Biochemist: The target is a DUF732 domain-containing protein from Streptomyces, possibly just one domain: MDIGAAEKATGIPPEPTVAKRAELLRALAAANPDIVKYENKAVDAARNQCSAVNGGAQRLDWLAAQRFTYKDVTTSEAQGKQINQALKGLGFCKV

The starting binder is a nanobody: QVQLVESGGGLVQPGRSLRLSCAASGYAFSSYDMAWYRQAPGKQRELVASILTNGNTNYADSVKGRFTISRDNGKNTVYLQMNSLKPEDTAVYYCNVWFILYWGQGTQVTVSS

Predicted starting complex, target first:
Amino acid sequence: MDIGAAEKATGIPPEPTVAKRAELLRALAAANPDIVKYENKAVDAARNQCSAVNGGAQRLDWLAAQRFTYKDVTTSEAQGKQINQALKGLGFCKV
Amino acid sequence: QVQLVESGGGLVQPGRSLRLSCAASGYAFSSYDMAWYRQAPGKQRELVASILTNGNTNYADSVKGRFTISRDNGKNTVYLQMNSLKPEDTAVYYCNVWFILYWGQGTQVTVSS
């Protein structure tokens, strides 16, 4: 299985276009502005959160909080909820 | 092609330690969450530990405080340090990219007197 097939099987969207990336980062910053201190990590985190969204994971808001907590960035479960709502509203996790 | 190869299993007495390794290839390892699962005979496969791309870890209650998952992105390798092993830990252990239903051969861990 090549990497593209693995991404499709997990429900992880491909690397976003420049425009989609900018839109994503604005939405993440609205939930927690500290997230965008590490933009590449934030994009990777959003892509990986989609595997949980598409895979039917329980406690999505808690998992988002864990995923977007990194180094000096702390993301609460309430902010994780906002992130999940933003991913849905943007259609970011559509594969 | 994605390949995940588990190693480090064996037969050990209760209370001893083992360190499992999972060598990954064929994908951008550092961009994906990783997990260890185990399956005992006659039981369903269960999540043991997971490690996110940011390094944050999660554990099944039955292994908390005894097992440690870690990753080395430079070596494309995930580890499971298993301390204070109990007979109940006897199982085949599998690593995978978290939420992907792809299973290799696994590595057998047997904890017995």

How does it sit?

Structural biologist: Every structure and outcome here is a computed estimate, and none is a measurement. With each chain numbered sequentially, the binder's CDR1 lies against target Ile3, Glu7, Ile12 and Asn48, and reaches Arg67. CDR2 covers target Trp62, Gln66, Arg67, Thr69 and Tyr70. In CDR3, Trp98 meets target Leu63, Phe99 meets Ser51, Ala52 and Ala57, and Ile100 meets Ala6 and Thr10.

Biochemist: What does p.Asp33Thr do in the binder's CDR1?

Structural biologist: It ranks lower than the parent, here the starting design. Asp33 forms a salt bridge with target Arg67, which neutral threonine cannot replace, and the mutant has no reliable placement.

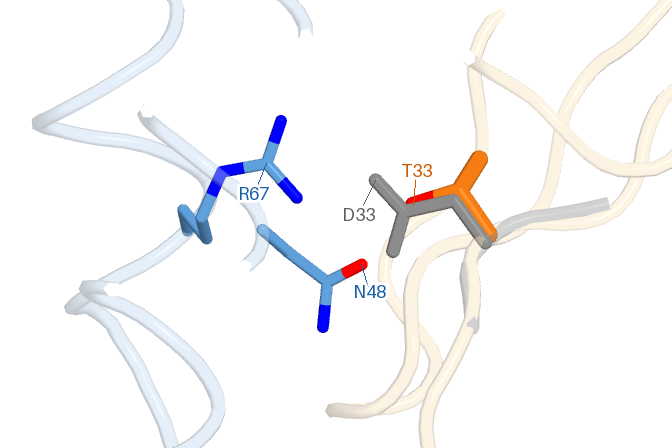
The p.Asp33Thr substitution overlaid on the parent's pose near target Asn48 and Arg67, with the old side chain gray, the new orange and target residues blue. The close-ups each come from a single predicted structure, whose polar contacts are dashed; some don't hold up in repeat predictions, and the text doesn't count them.

Biochemist: And p.Asp33Asn + p.Asn56Pro?

Structural biologist: The pair is computed to be unfavorable, and its pose is uncertain. Position 33 loses its charge, while proline removes the CDR2 side chain that hydrogen-bonds to the backbone of target Gln66 and Thr69. Either could be responsible.

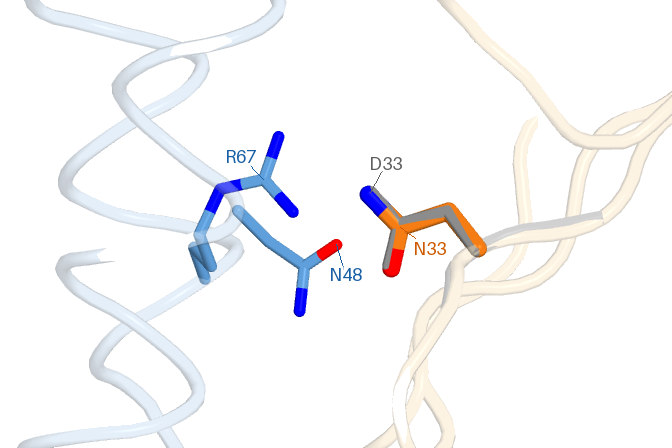
The p.Asp33Asn substitution overlaid on the parent's pose, with target Asn48 and Arg67.

Biochemist: What about p.Asn56Ser alone?

Structural biologist: This mutant ranks lower, with no dependable pose. Serine may be too short either to reach the target backbone or to cover that surface.

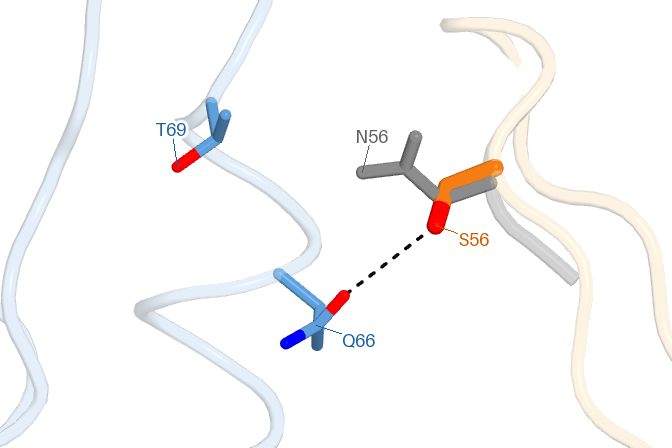
The p.Asn56Ser substitution beside target Gln66 and Thr69.

Biochemist: How does p.Ser31Ala + p.Asn56Asp fare?

Structural biologist: It is computed to be unfavorable, and the binding arrangement is unclear. Ser31 in CDR1 hydrogen-bonds to target Asn48 through its backbone, which alanine could also do. Aspartate cannot donate hydrogen bonds to backbone carbonyls as asparagine can, making it a plausible but unproven cause.

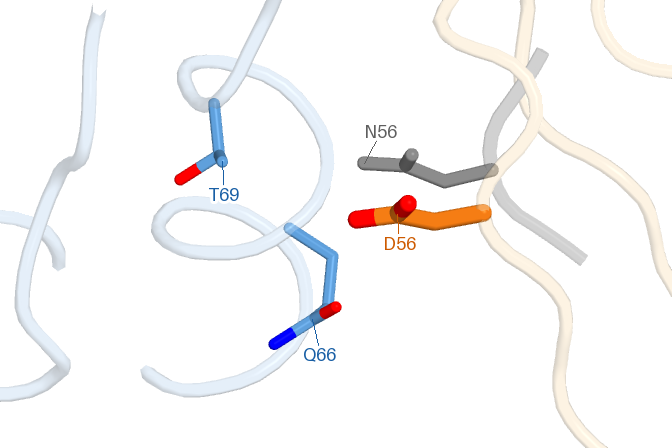
The p.Asn56Asp substitution beside target Gln66 and Thr69.

Biochemist: What happens with p.Leu52Gln in CDR2?

Structural biologist: It ranks lower. Leu52 rests against target Gln66 and Arg67, and the mutant cannot be placed with confidence. Although both target residues are polar, their carbon stems probably suit a hydrophobic neighbor.

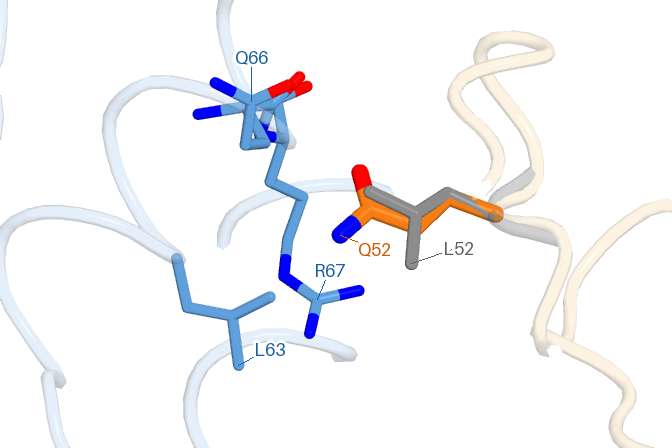
The p.Leu52Gln substitution overlaid on the parent's pose, with target Leu63, Gln66 and Arg67.

Biochemist: And p.Ser31Arg?

Structural biologist: That is computed to be favorable and becomes the parent. Arg31 keeps the backbone bond to target Asn48 and adds salt bridges to Glu15 and Asp44. These apparently outweigh the like charge of nearby target Arg47 and some losses in CDR2, where Asn54 leaves target Tyr70 and Asn56 loses its bond to Thr69.

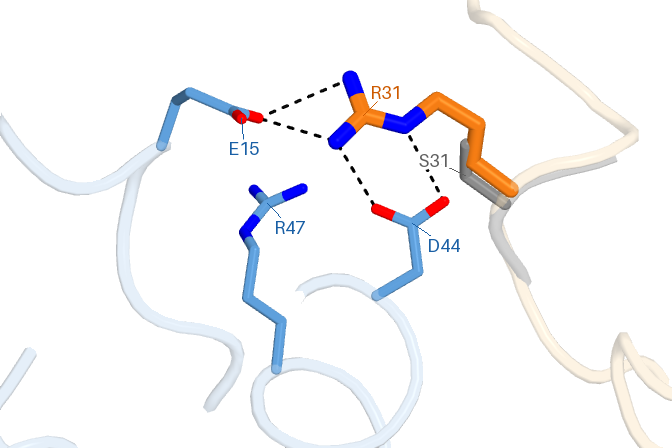
The p.Ser31Arg substitution with target Glu15, Asp44 and Arg47.

Biochemist: What does p.Leu52Val do?

Structural biologist: The mutant ranks lower than the new parent. Valine only grazes target Arg67 and no longer meets Gln66, although the CDR2 contacts with Tyr70 and Thr69 return. Together with the glutamine result, this suggests that position 52 needs both reach and nonpolar character.

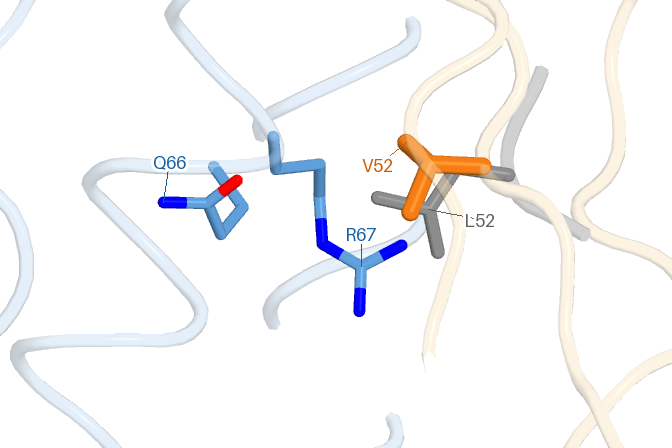
The p.Leu52Val substitution with target Gln66 and Arg67.

Biochemist: How about p.Arg31Asp + p.Leu52Glu?

Structural biologist: It ranks far lower, without a trustworthy pose. Aspartate would put negative charge near target Glu15 and Asp44, where arginine makes salt bridges, and glutamate replaces the leucine lying against Gln66 and Arg67. Their effects cannot be separated.

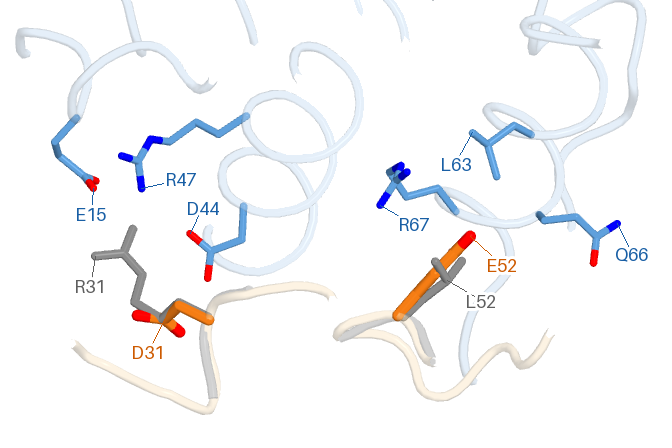
The p.Arg31Asp + p.Leu52Glu mutant overlaid on the parent's pose, with target Glu15, Asp44, Gln66 and Arg67.

Biochemist: And p.Tyr32Ser in CDR1?

Structural biologist: This is computed to be strongly unfavorable. Tyr32 covers target Ile3, Glu7 and Ile12 and hydrogen-bonds to Glu7, whereas the mutant's placement is unresolved. Removing the ring probably leaves that largely hydrophobic patch unfilled.

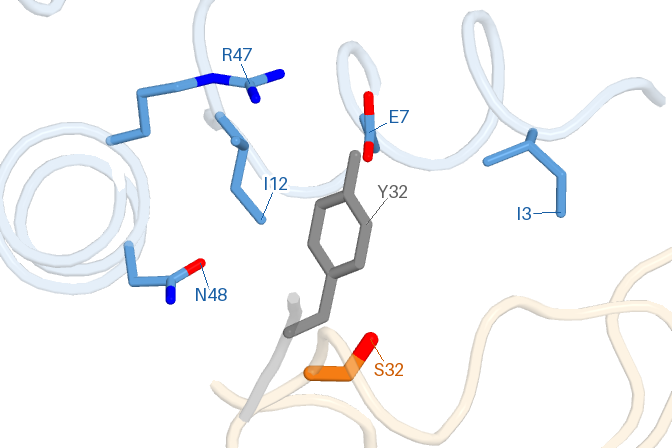
The p.Tyr32Ser substitution with target Ile3, Glu7 and Ile12.

Biochemist: Where does p.Asn56Ile land?

Structural biologist: It ranks higher and is carried forward alongside Arg31. The hydrogen bond to the backbone of target Gln66 gives way to packing against that residue, and binder Asn58 gains a hydrogen bond to it. So the backbone bond seems replaceable when the new side chain offers enough nonpolar surface, which serine would not.

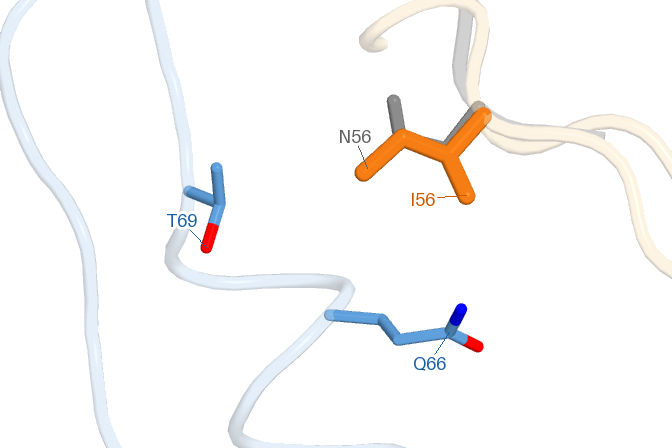
The p.Asn56Ile substitution beside target Gln66 and Thr69.

Biochemist: What about p.Tyr32Trp?

Structural biologist: It is computed to be unfavorable. Tryptophan still touches target Glu7 and Ile12 and also reaches Arg47 and Asn48, but the hydrogen bond to Glu7 disappears. Binder Val2 and Tyr27 also lose their hold on target Ile3, and Val2 its backbone bond to Met1. The larger ring may crowd the target's N-terminus away.

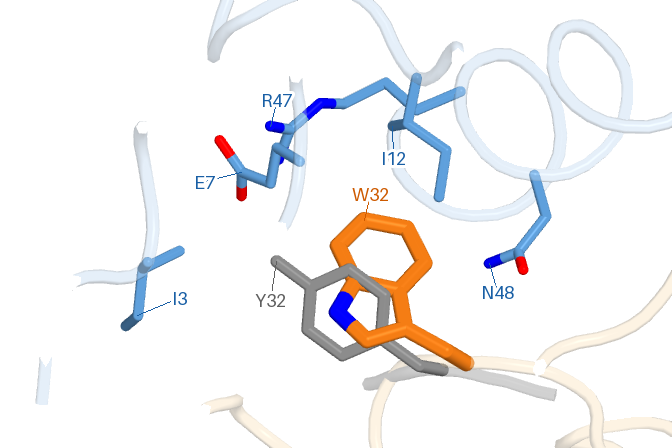
The p.Tyr32Trp substitution with target Ile3, Glu7, Ile12, Arg47 and Asn48.

Biochemist: And p.Arg31Ser + p.Asn58Glu?

Structural biologist: That mutant ranks much lower, and no clear pose emerges. Serine gives up the salt bridges to target Glu15 and Asp44, undoing an earlier gain. Glutamate may add to the cost by disturbing CDR2, where Asn58 lies against target Trp62 and bonds to Gln66.

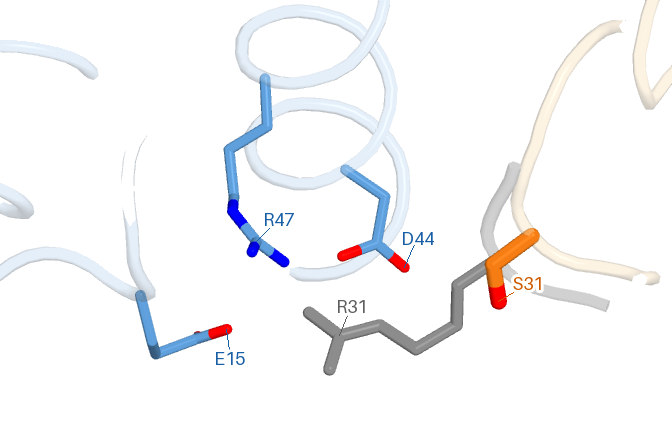
The p.Arg31Ser substitution with target Glu15, Asp44 and Arg47.

Biochemist: What does p.Leu101Ile do in CDR3?

Structural biologist: It ranks about level, so the parent stays. Leucine just brushes target Ala9, while isoleucine contacts Met1 and Thr10. The contacts do not explain why this brings no gain.

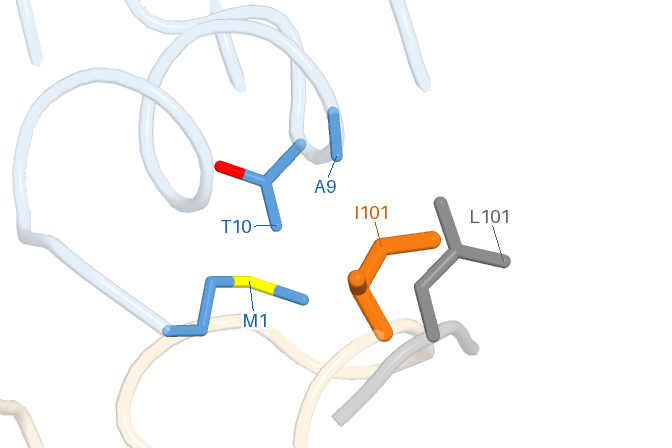
The p.Leu101Ile substitution with target Met1, Ala9 and Thr10.

Biochemist: How does p.Leu52Glu + p.Phe99Leu compare?

Structural biologist: It is computed to be highly unfavorable, with a doubtful pose. Leu52's packing against target Gln66 and Arg67 is given up, along with the CDR3 ring that sits against target Gly55 in the parent. Other replacements at 52 already rank lower, so this says little about Phe99 alone.

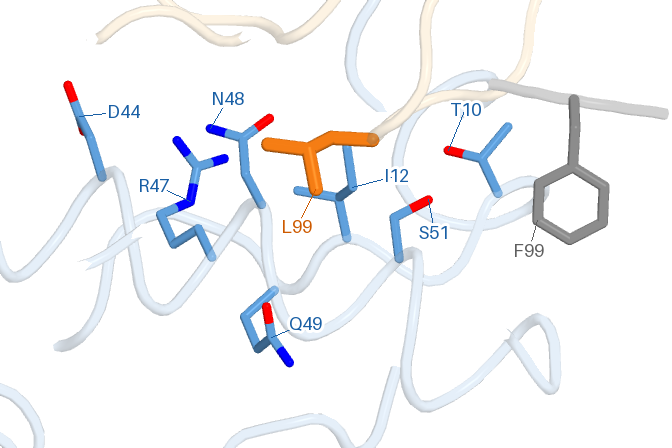
The p.Phe99Leu substitution overlaid on the parent's pose, with target residues including Arg47, Asn48 and Ser51.

Biochemist: And p.Ile56Asn + p.Asn58Gly?

Structural biologist: The pair ranks lower. Asn56 trades packing for its former bond to the backbone of target Gln66, reversing a favorable step. Glycine keeps neither of Asn58's interactions with target Trp62 and Gln66, and binder Phe99 slips off target Gly55. Glycine's own share is unknown.

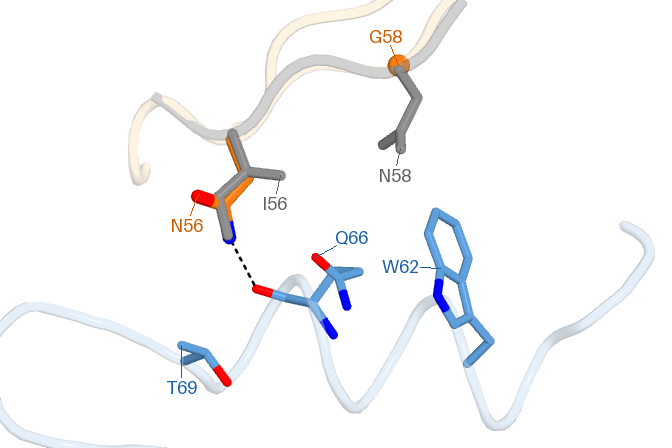
The p.Ile56Asn + p.Asn58Gly mutant with target Trp62, Gln66 and Thr69.

Biochemist: What about p.Tyr32Phe + p.Ile100Thr?

Structural biologist: This ranks far higher, and both substitutions enter the parent. Phe32 drops the hydrogen bond to target Glu7 and nestles against Ile3 and Ile12. In CDR3, Thr100 meets target Thr10, whereas Ile100 in the preceding parent has no lasting contact. Binder Ala28 takes over from Val2 in bonding to the backbone of target Met1, while Val2 leaves Ile3 and binder Tyr102 leaves Met1. A better fit around the target's N-terminal helix is plausible, but neither substitution can be credited alone.

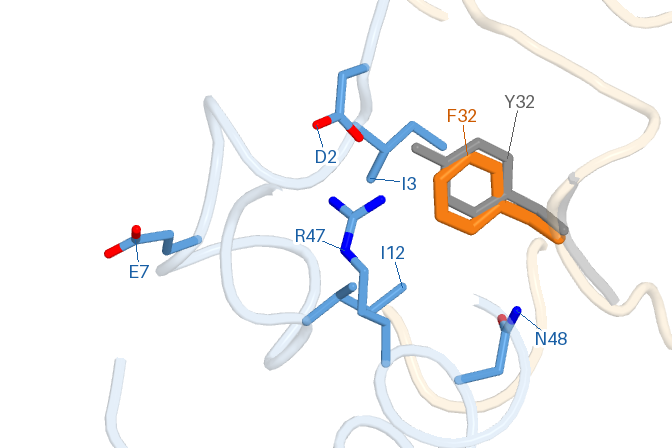
The p.Tyr32Phe substitution with target Ile3, Glu7 and Ile12.

Biochemist: And p.Asn58Asp?

Structural biologist: It is computed to be unfavorable. Aspartate stays against target Trp62 but loses the hydrogen bond to Gln66. The shapes are nearly identical, so the neutral amide probably matters.

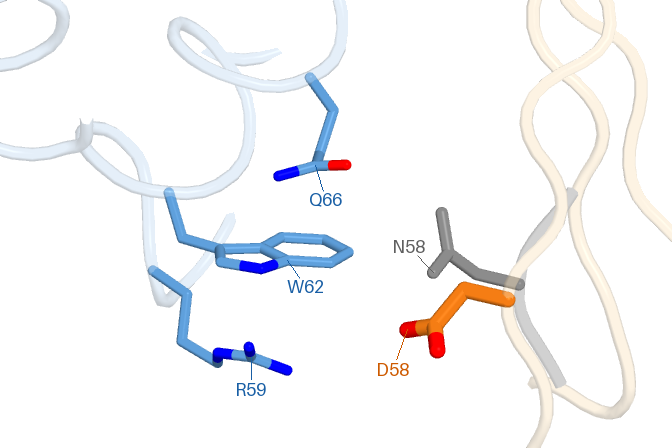
The p.Asn58Asp substitution with target Arg59, Trp62 and Gln66.

Biochemist: Which design is best overall?

Structural biologist: The one carrying p.Ser31Arg + p.Tyr32Phe + p.Asn56Ile + p.Ile100Thr. It ranks far higher than the start, and its predicted interface is confident.

Its sequence is: QVQLVESGGGLVQPGRSLRLSCAASGYAFSRFDMAWYRQAPGKQRELVASILTNGITNYADSVKGRFTISRDNGKNTVYLQMNSLKPEDTAVYYCNVWFTLYWGQGTQVTVSS

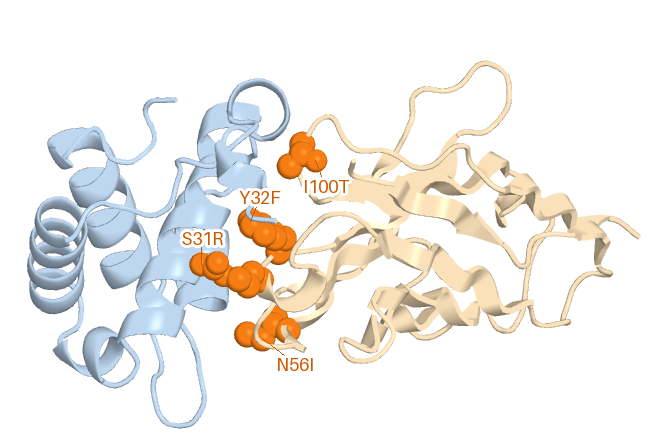
The whole final complex, with the target pale blue, the binder pale orange and side chains that differ from the start as orange spheres.

Biochemist: What does this target want from a binder?

Structural biologist: In CDR1, the predictions favor arginine at 31 for target Glu15 and Asp44, aspartate at 33 for target Arg67, and a single aromatic ring at 32 for target Ile3 and Ile12. The best design combines Phe32 with Thr100, which meets target Thr10.

In CDR2, they favor leucine at 52 and isoleucine at 56 around target Gln66, with a neutral amide at 58 beside Trp62 and Gln66. Binder Asn54 bonds to the backbone of target Gln66 and Thr69, Trp98 covers Leu63, and Phe99 covers Ser51, Ala52, Gly55 and Ala57, although none of these is varied alone.

The predictions argue against removing the charges at 31 and 33, making 32 much smaller or larger, shortening 52 or making it polar, and putting serine at 56 or aspartate at 58.